User: The target is a GNAT family N-acetyltransferase from Corynebacterium hindlerae, and the binder is an antibody Fv.

Target sequence: MLVAQLDDLTPRQVWELLKLRVDVFVVEQHCPYQEIDSIDLTAMHILAYDGPLVGYARVYAEEGVWHLGRLCVGKQARGTGLAQEIMHRALQLCDGPVHLTAQTPLVSWYEAFGFEVSGEEFDWDGIPHTPMRKKFLR

Starting design: VH: EVQLVESGGGLVQPGGSLRLSCATSGYTFSDYDMHWMRQAPGKGLEWVAGIDLSSGSTSYADSVKGRFTISVDKSKNTLYLQMNSLRAEDTAVYYCARDGKPFYILYLPVFDVWGQGTLVTVSS VL: DIQMTQSPSSLSASVGDRVTITCRASQDIDYRLNWYQQKPGKAPKLLIYYTRSLESGVPSRFSGSGSGTDYTLTISSLQPEDFATYYCQQYYDGIVTFGAGTKVEIK

This is the structural model for those sequences.
Amino acid sequence: MLVAQLDDLTPRQVWELLKLRVDVFVVEQHCPYQEIDSIDLTAMHILAYDGPLVGYARVYAEEGVWHLGRLCVGKQARGTGLAQEIMHRALQLCDGPVHLTAQTPLVSWYEAFGFEVSGEEFDWDGIPHTPMRKKFLR
Amino acid sequence: EVQLVESGGGLVQPGGSLRLSCATSGYTFSDYDMHWMRQAPGKGLEWVAGIDLSSGSTSYADSVKGRFTISVDKSKNTLYLQMNSLRAEDTAVYYCARDGKPFYILYLPVFDVWGQGTLVTVSS
Amino acid sequence: DIQMTQSPSSLSASVGDRVTITCRASQDIDYRLNWYQQKPGKAPKLLIYYTRSLESGVPSRFSGSGSGTDYTLTISSLQPEDFATYYCQQYYDGIVTFGAGTKVEIK
């Protein structure tokens, strides 16, 4: 997997990661909100290739806490264990507690990595979300 | 309102052919994958075929592979099942269904909307 | 192909009873399991997807649980409209599989 900050990626790699995120979160998931945000400028980006780009996540640290987001896998690569591989790679970058906001149906998936529910479910753009955290054990 | 309406069922002799249609309305057809299921009289549900509306990729149950073809006409918002070399065991009510709950990190077809079904009877 | 063993094949229950239906997969399906309800002469209706997520408009007396190979649908207090046949459905390696069904009848 390729791990880099935005400025260390080629223009084509930036286009590839944004295209994957838009295809999954905006087009497939029908969430017409601003997908690209300022976090992209400072985050560590995790790009998984199998020929084309097929998987992605980002992590960033703020005030001693890591945040993981935008985890997605291209439709053709789902069911191959790739999401688990990306998650493991992302967690290796995090040298502190990790927070994320899960789409609520996927809470069980995140729990398998040691995340626990950390707040009440809330609606974000019509999609239920649940805050989760993973304690740092080292 | 999301609606799926099957048609094209009927009586056909073994070895014959039949084409089922599933007319869709109330949503953007190309946004969702589509599947065919069937249910023999007095029996349980069986998956028959699926089609990815974005790539055109298809999948089939072993019992129908090589005999049935799933297809779409996006200009008519319609799903089809071409059934060839029909056998008595293909007798069933055929349902079309929409995979309406895509996940961004895993694949699980979730059939959130079903048609009413159309009966296919294969007998002499 | 993954084999799905759904049990019991049928059961009789009274209004107000707690009903439990199980599905066992021949291998780990990693929560990729849905539940459907079907009444005679009608199309199936989605109840629960991805093990425990309740479909919109489905009463909260329905719940799902499980992991690995073993999954359960629970109806906490059976109502007259719940007498139906219930199916689990999973996905593995390009193939969708349904359980054989559980018929819930009035005692």

How does this design sit on the target?

Expert: The structures are computed, and every statement about binding rests on a predicted interface score, with nothing measured. Numbering is sequential along each chain.

In CDR-H3, heavy Tyr104 and Ile105 lie against a largely hydrophobic target surface that includes Phe25, Leu71, Cys72, Ala83, Leu106 and Trp109. Heavy Asp33 and Asp52 form salt bridges with target Lys75, while heavy Asp31 and Tyr32 meet target His30. The light chain rests on the target helix carrying Pro105, Ser108 and Glu111.

User: What happens with heavy Tyr104→Trp and heavy Leu106→Trp together?

Expert: Predicted affinity falls sharply, and the variant has no reliable pose. Heavy Tyr104 packs against target Phe25, Leu71, Cys72, Gln103 and Leu106 and hydrogen-bonds to Val73 and Tyr110, while heavy Leu106 touches target Leu106. Two indole rings may crowd this surface, though neither can be blamed individually.

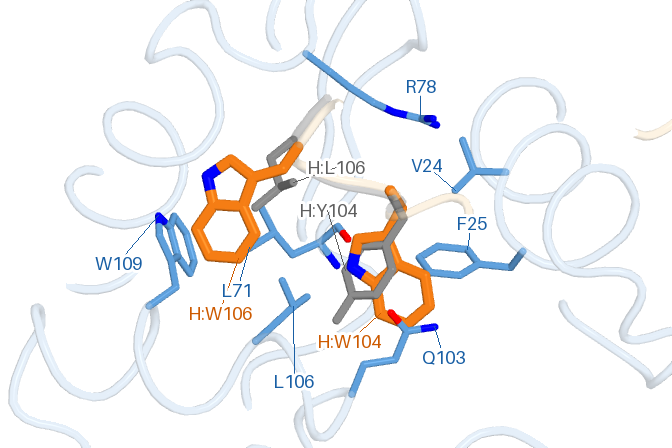
Heavy Tyr104→Trp and Leu106→Trp near target Phe25, Leu71 and Leu106, with old side chains gray, new ones orange and target residues blue. Here and below, any dashes link polar atoms that lie close in one sampled model; the text follows the consensus of the predictions, so the two can differ.

User: What about light Ser53→Val?

Expert: It is a far poorer predicted binder. The CDR-L2 serine sits against target Pro105, and with valine the complex cannot be placed with confidence. A small polar side chain may fit here better than a branched hydrophobic one, although one contact hardly explains so large a loss.

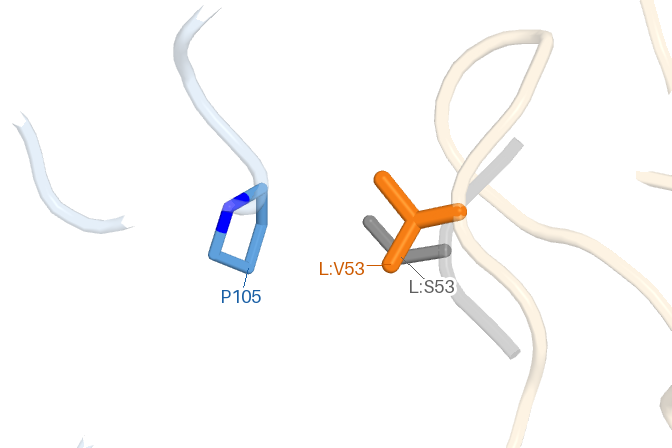
Light Ser53→Val beside target Pro105.

User: And heavy Asp33→Gln?

Expert: The modelled interface deteriorates badly. This CDR-H1 aspartate pairs with target Lys75, and the glutamine variant yields no dependable pose. Glutamine can hydrogen-bond but is longer and neutral, which suggests that the lysine needs a negative partner here.

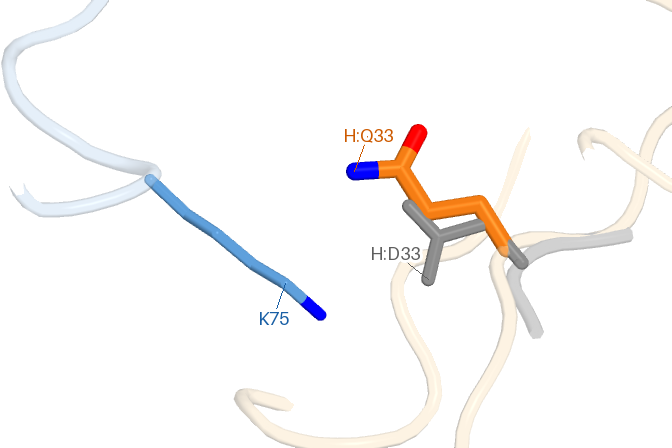
Heavy Asp33→Gln beside target Lys75.

User: How does light Tyr50→Arg fare?

Expert: It is far inferior by the score. The CDR-L2 tyrosine lies on target Pro105, whereas arginine leaves the binding geometry uncertain. A flat aromatic ring probably suits the proline's surface better than a flexible, charged side chain.

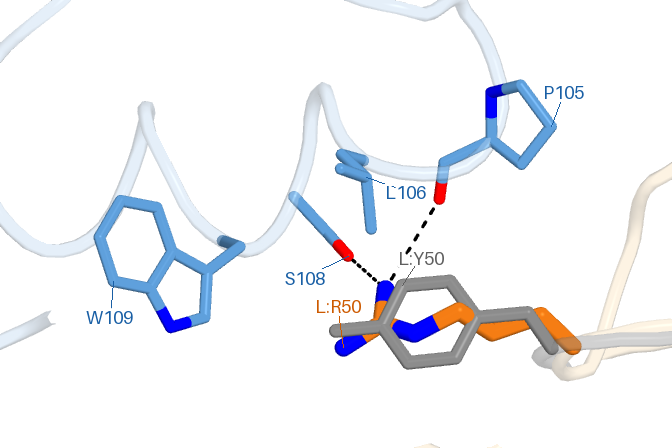
Light Tyr50→Arg near target Pro105, Leu106, Ser108 and Trp109.

User: What does light Tyr31→Leu do?

Expert: Predicted affinity rises, and this variant becomes the working design. Both tyrosine and leucine at this CDR-L1 position pack against target Ser108. The smaller side chain may settle more easily against the helix, but the unchanged contact leaves the reason open.

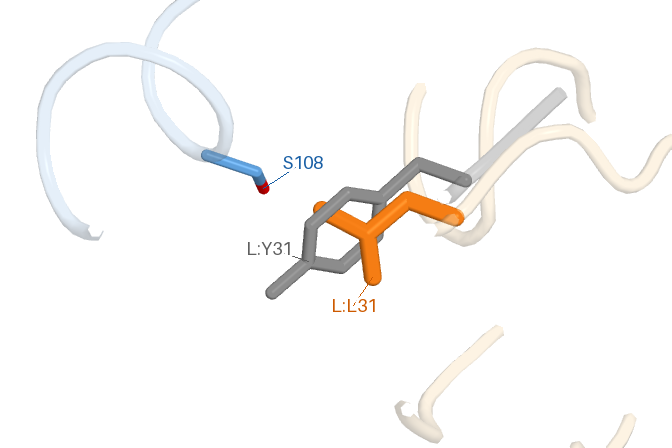
Light Tyr31→Leu beside target Ser108.

User: What about heavy Tyr107→Phe with light Tyr50→Ile?

Expert: The pair is predicted to destabilize the complex severely, and no trustworthy pose emerges. In the working design, heavy Tyr107 of CDR-H3 leans on target Arg78, while light Tyr50 only grazes target Pro105, Leu106 and Trp109. One mutation removes a hydroxyl and the other a whole aromatic side chain. Their effects cannot be separated, though both variants replacing light Tyr50 do badly, hinting that its ring matters.

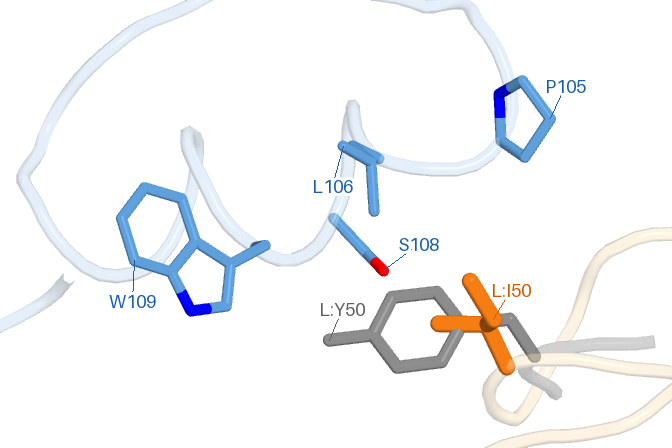
Light Tyr50→Ile near target Pro105, Leu106, Ser108 and Trp109.

User: And heavy Tyr104→Ser with light Ser53→Ile?

Expert: This is a much poorer predicted binder, without a credible pose. Serine would give up most of heavy Tyr104's packing, which in the working design also reaches target Val24. Isoleucine puts another branched side chain where light Ser53 meets target Pro105. Since valine alone is so damaging there, the loss need not come from heavy position 104.

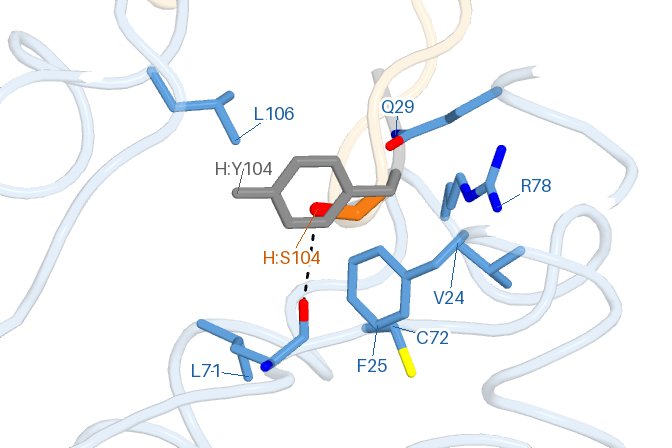
Heavy Tyr104→Ser near target Val24, Phe25, Leu71, Cys72 and Leu106.

User: What happens with heavy Tyr104→Pro?

Expert: The modelled interface improves, and the mutation joins light Leu31 in the working design. Proline keeps the packing on target Phe25, Cys72, Gln103 and Leu106, along with the backbone-to-backbone hydrogen bond to Val73. It loses contact with target Val24 and Leu71 and a backbone hydrogen bond to Arg78, while heavy Tyr32 gains packing on target His30.

The aromatic ring is therefore dispensable. Proline restricts the backbone, so it may hold CDR-H3 in a suitable shape while still offering a compact nonpolar surface.

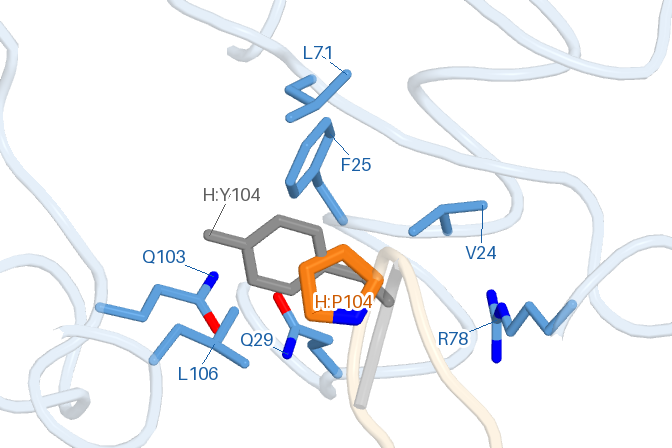
Heavy Tyr104→Pro near target Val24, Phe25, Leu71, Gln103 and Leu106.

User: Does light Ile95→Ala change anything?

Expert: Predicted affinity is about the same, so the working design keeps isoleucine. Neither side chain at this CDR-L3 position makes a lasting contact with the target.

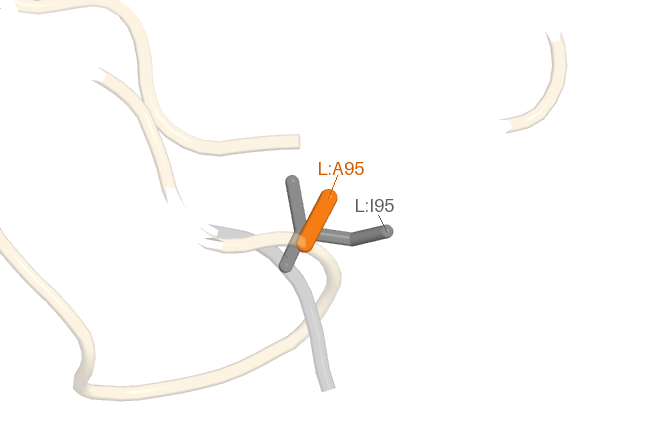
Light Ile95→Ala, with no target residue close enough to draw.

User: What about heavy Ile105→Trp?

Expert: Predicted affinity drops steeply, and isoleucine stays. It nestles among target Leu71, Cys72, Ala83, Leu106 and Trp109. Tryptophan touches all of these plus Val73 and Tyr110, and heavy Tyr107 picks up packing on target Arg78. Touching more residues need not mean fitting better: the rigid indole is probably too large for a hollow that isoleucine fills comfortably.

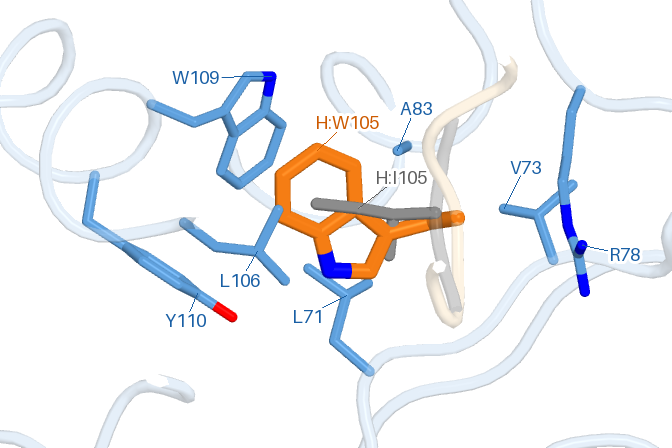
Heavy Ile105→Trp among target Leu71, Val73, Ala83, Leu106, Trp109 and Tyr110.

User: And heavy Val110→Tyr with light Tyr92→Arg?

Expert: The variant is superior by the score, and both mutations enter the working design. Neither position, in CDR-H3 and CDR-L3 respectively, holds a contact with the target before or after.

The differences appear elsewhere. Heavy Lys101 now packs on target Gln29 and hydrogen-bonds to its backbone, and the backbone of heavy Pro104 bonds to target Arg78. Meanwhile heavy Tyr32 loses its hydrogen bond to target His30, and heavy Pro104 its packing on target Cys72. The pair may adjust how CDR-H3 is supported, but neither mutation can be credited alone.

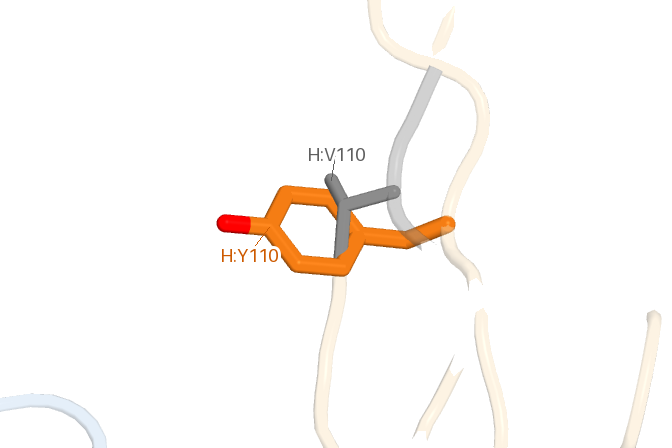
Heavy Val110→Tyr, with no target residue close enough to draw.

User: What does light Ile95→Ala do on this background?

Expert: The modelled interface is again essentially unchanged, and the mutation is left out. Even with light Arg92 in the same loop, neither isoleucine nor alanine engages the target.

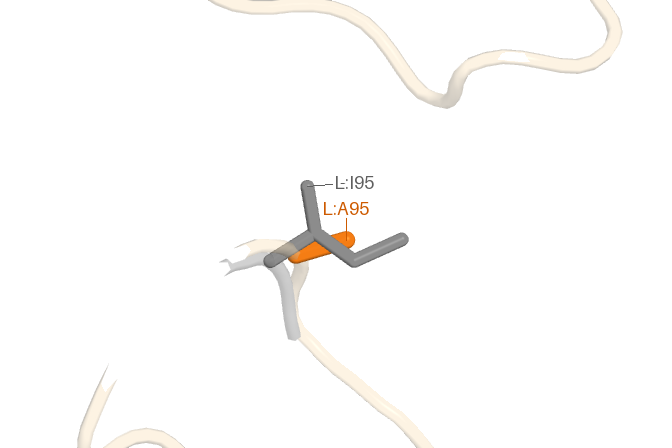
Light Ile95→Ala, too far from the target for any of its residues to be drawn.

User: How about light Gly94→Ser?

Expert: It is a comparable predicted binder, so glycine remains. Neither residue has a stable target contact, and CDR-L3 seems to tolerate a small side chain here.

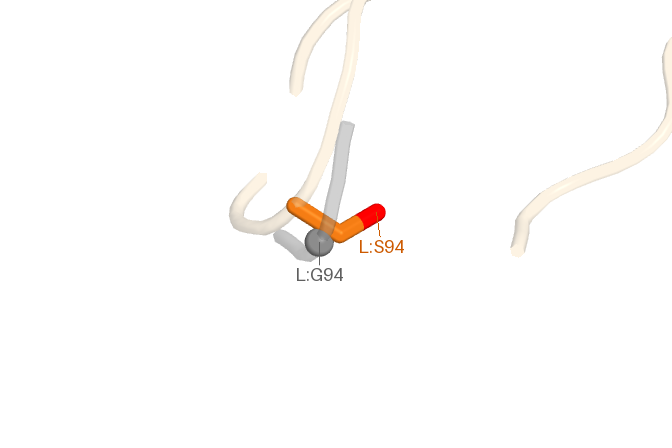
Light Gly94→Ser, with no target residue within drawing range.

User: And heavy Tyr107→Arg?

Expert: The variant is about level by the score, and tyrosine is retained. Both residues pack against target Arg78. Despite their like charges, arginines can stack through their flat guanidinium groups, which may let one stand in for the ring.

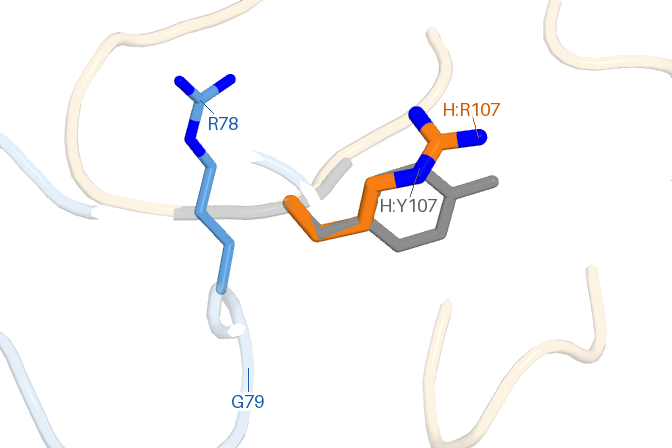
Heavy Tyr107→Arg beside target Arg78 and Gly79.

User: What about heavy Met34→Leu?

Expert: Predicted affinity holds roughly steady, and the working design stays as it is. Although it neighbors heavy Asp33 in CDR-H1, this position has no persistent target contact with either of these similarly sized hydrophobic residues.

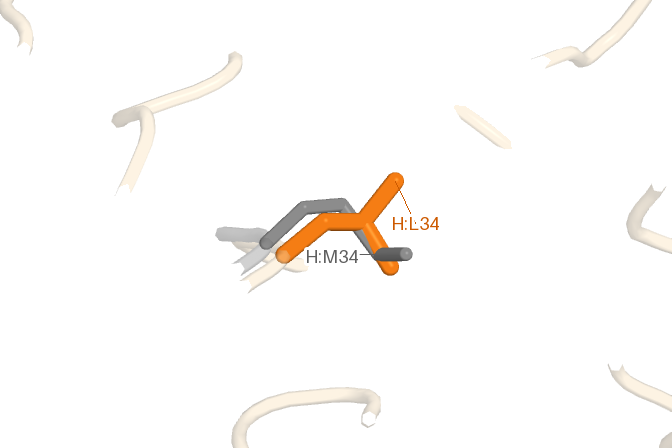
Heavy Met34→Leu, with no target residue near enough to show.

User: And light Ile95→Ala together with light Val96→Leu?

Expert: The pair is predicted to leave the complex about as stable, and is not carried forward. Both CDR-L3 positions lack regular contact with the target, before and after.

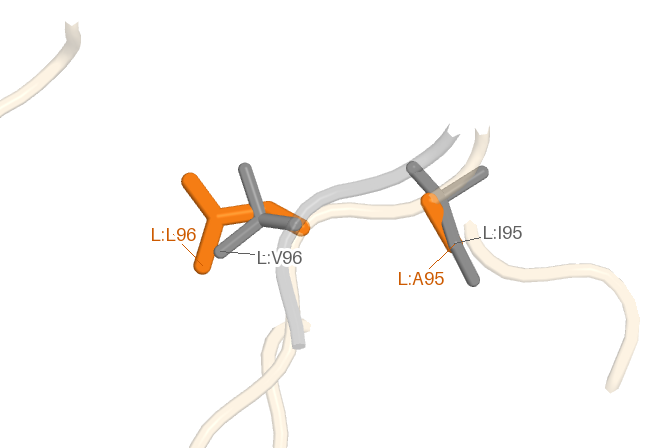
Light Ile95→Ala and Val96→Leu, with no target residue close enough to draw.

User: Which design comes out best overall?

Expert: The one carrying light Tyr31→Leu, heavy Tyr104→Pro, heavy Val110→Tyr and light Tyr92→Arg. It is a far better predicted binder than the start, with a confidently modelled interface.

Final design: VH: EVQLVESGGGLVQPGGSLRLSCATSGYTFSDYDMHWMRQAPGKGLEWVAGIDLSSGSTSYADSVKGRFTISVDKSKNTLYLQMNSLRAEDTAVYYCARDGKPFPILYLPYFDVWGQGTLVTVSS VL: DIQMTQSPSSLSASVGDRVTITCRASQDIDLRLNWYQQKPGKAPKLLIYYTRSLESGVPSRFSGSGSGTDYTLTISSLQPEDFATYYCQQYRDGIVTFGAGTKVEIK

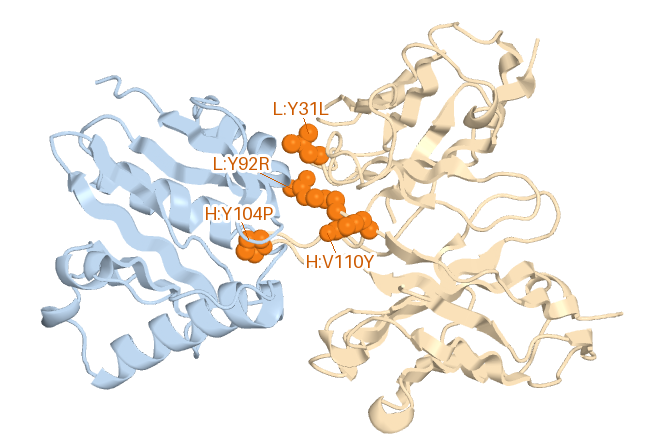
The whole final complex, with the target pale blue, the binder pale orange and side chains that differ from the start as orange spheres.

User: What does this target want from a binder?

Expert: The predictions favor a CDR-H3 that fits the hydrophobic surface with compact side chains: proline at heavy 104 against target Phe25 and Leu106, and isoleucine at heavy 105 among target Leu71, Ala83 and Trp109. Backbone hydrogen bonds from heavy 102 to 104 tie the loop to target Gln29, Val73 and Arg78. Heavy 107 accepts tyrosine or arginine against target Arg78.

Around that core, they favor a negative charge at heavy 33, joining heavy Asp52 on target Lys75. Along the target helix they favor leucine at light 31, tyrosine at light 50 and serine at light 53, while light Arg52, never varied, pairs with target Glu111. Heavy Tyr110 and light Arg92 help as a pair, apparently indirectly, and the mutations tried at light 94 to 96 and heavy 34 matter little.

They argue against tryptophan at heavy 105, paired tryptophans at heavy 104 and 106, neutralizing heavy Asp33, arginine at light 50 and branched hydrophobic side chains at light 53.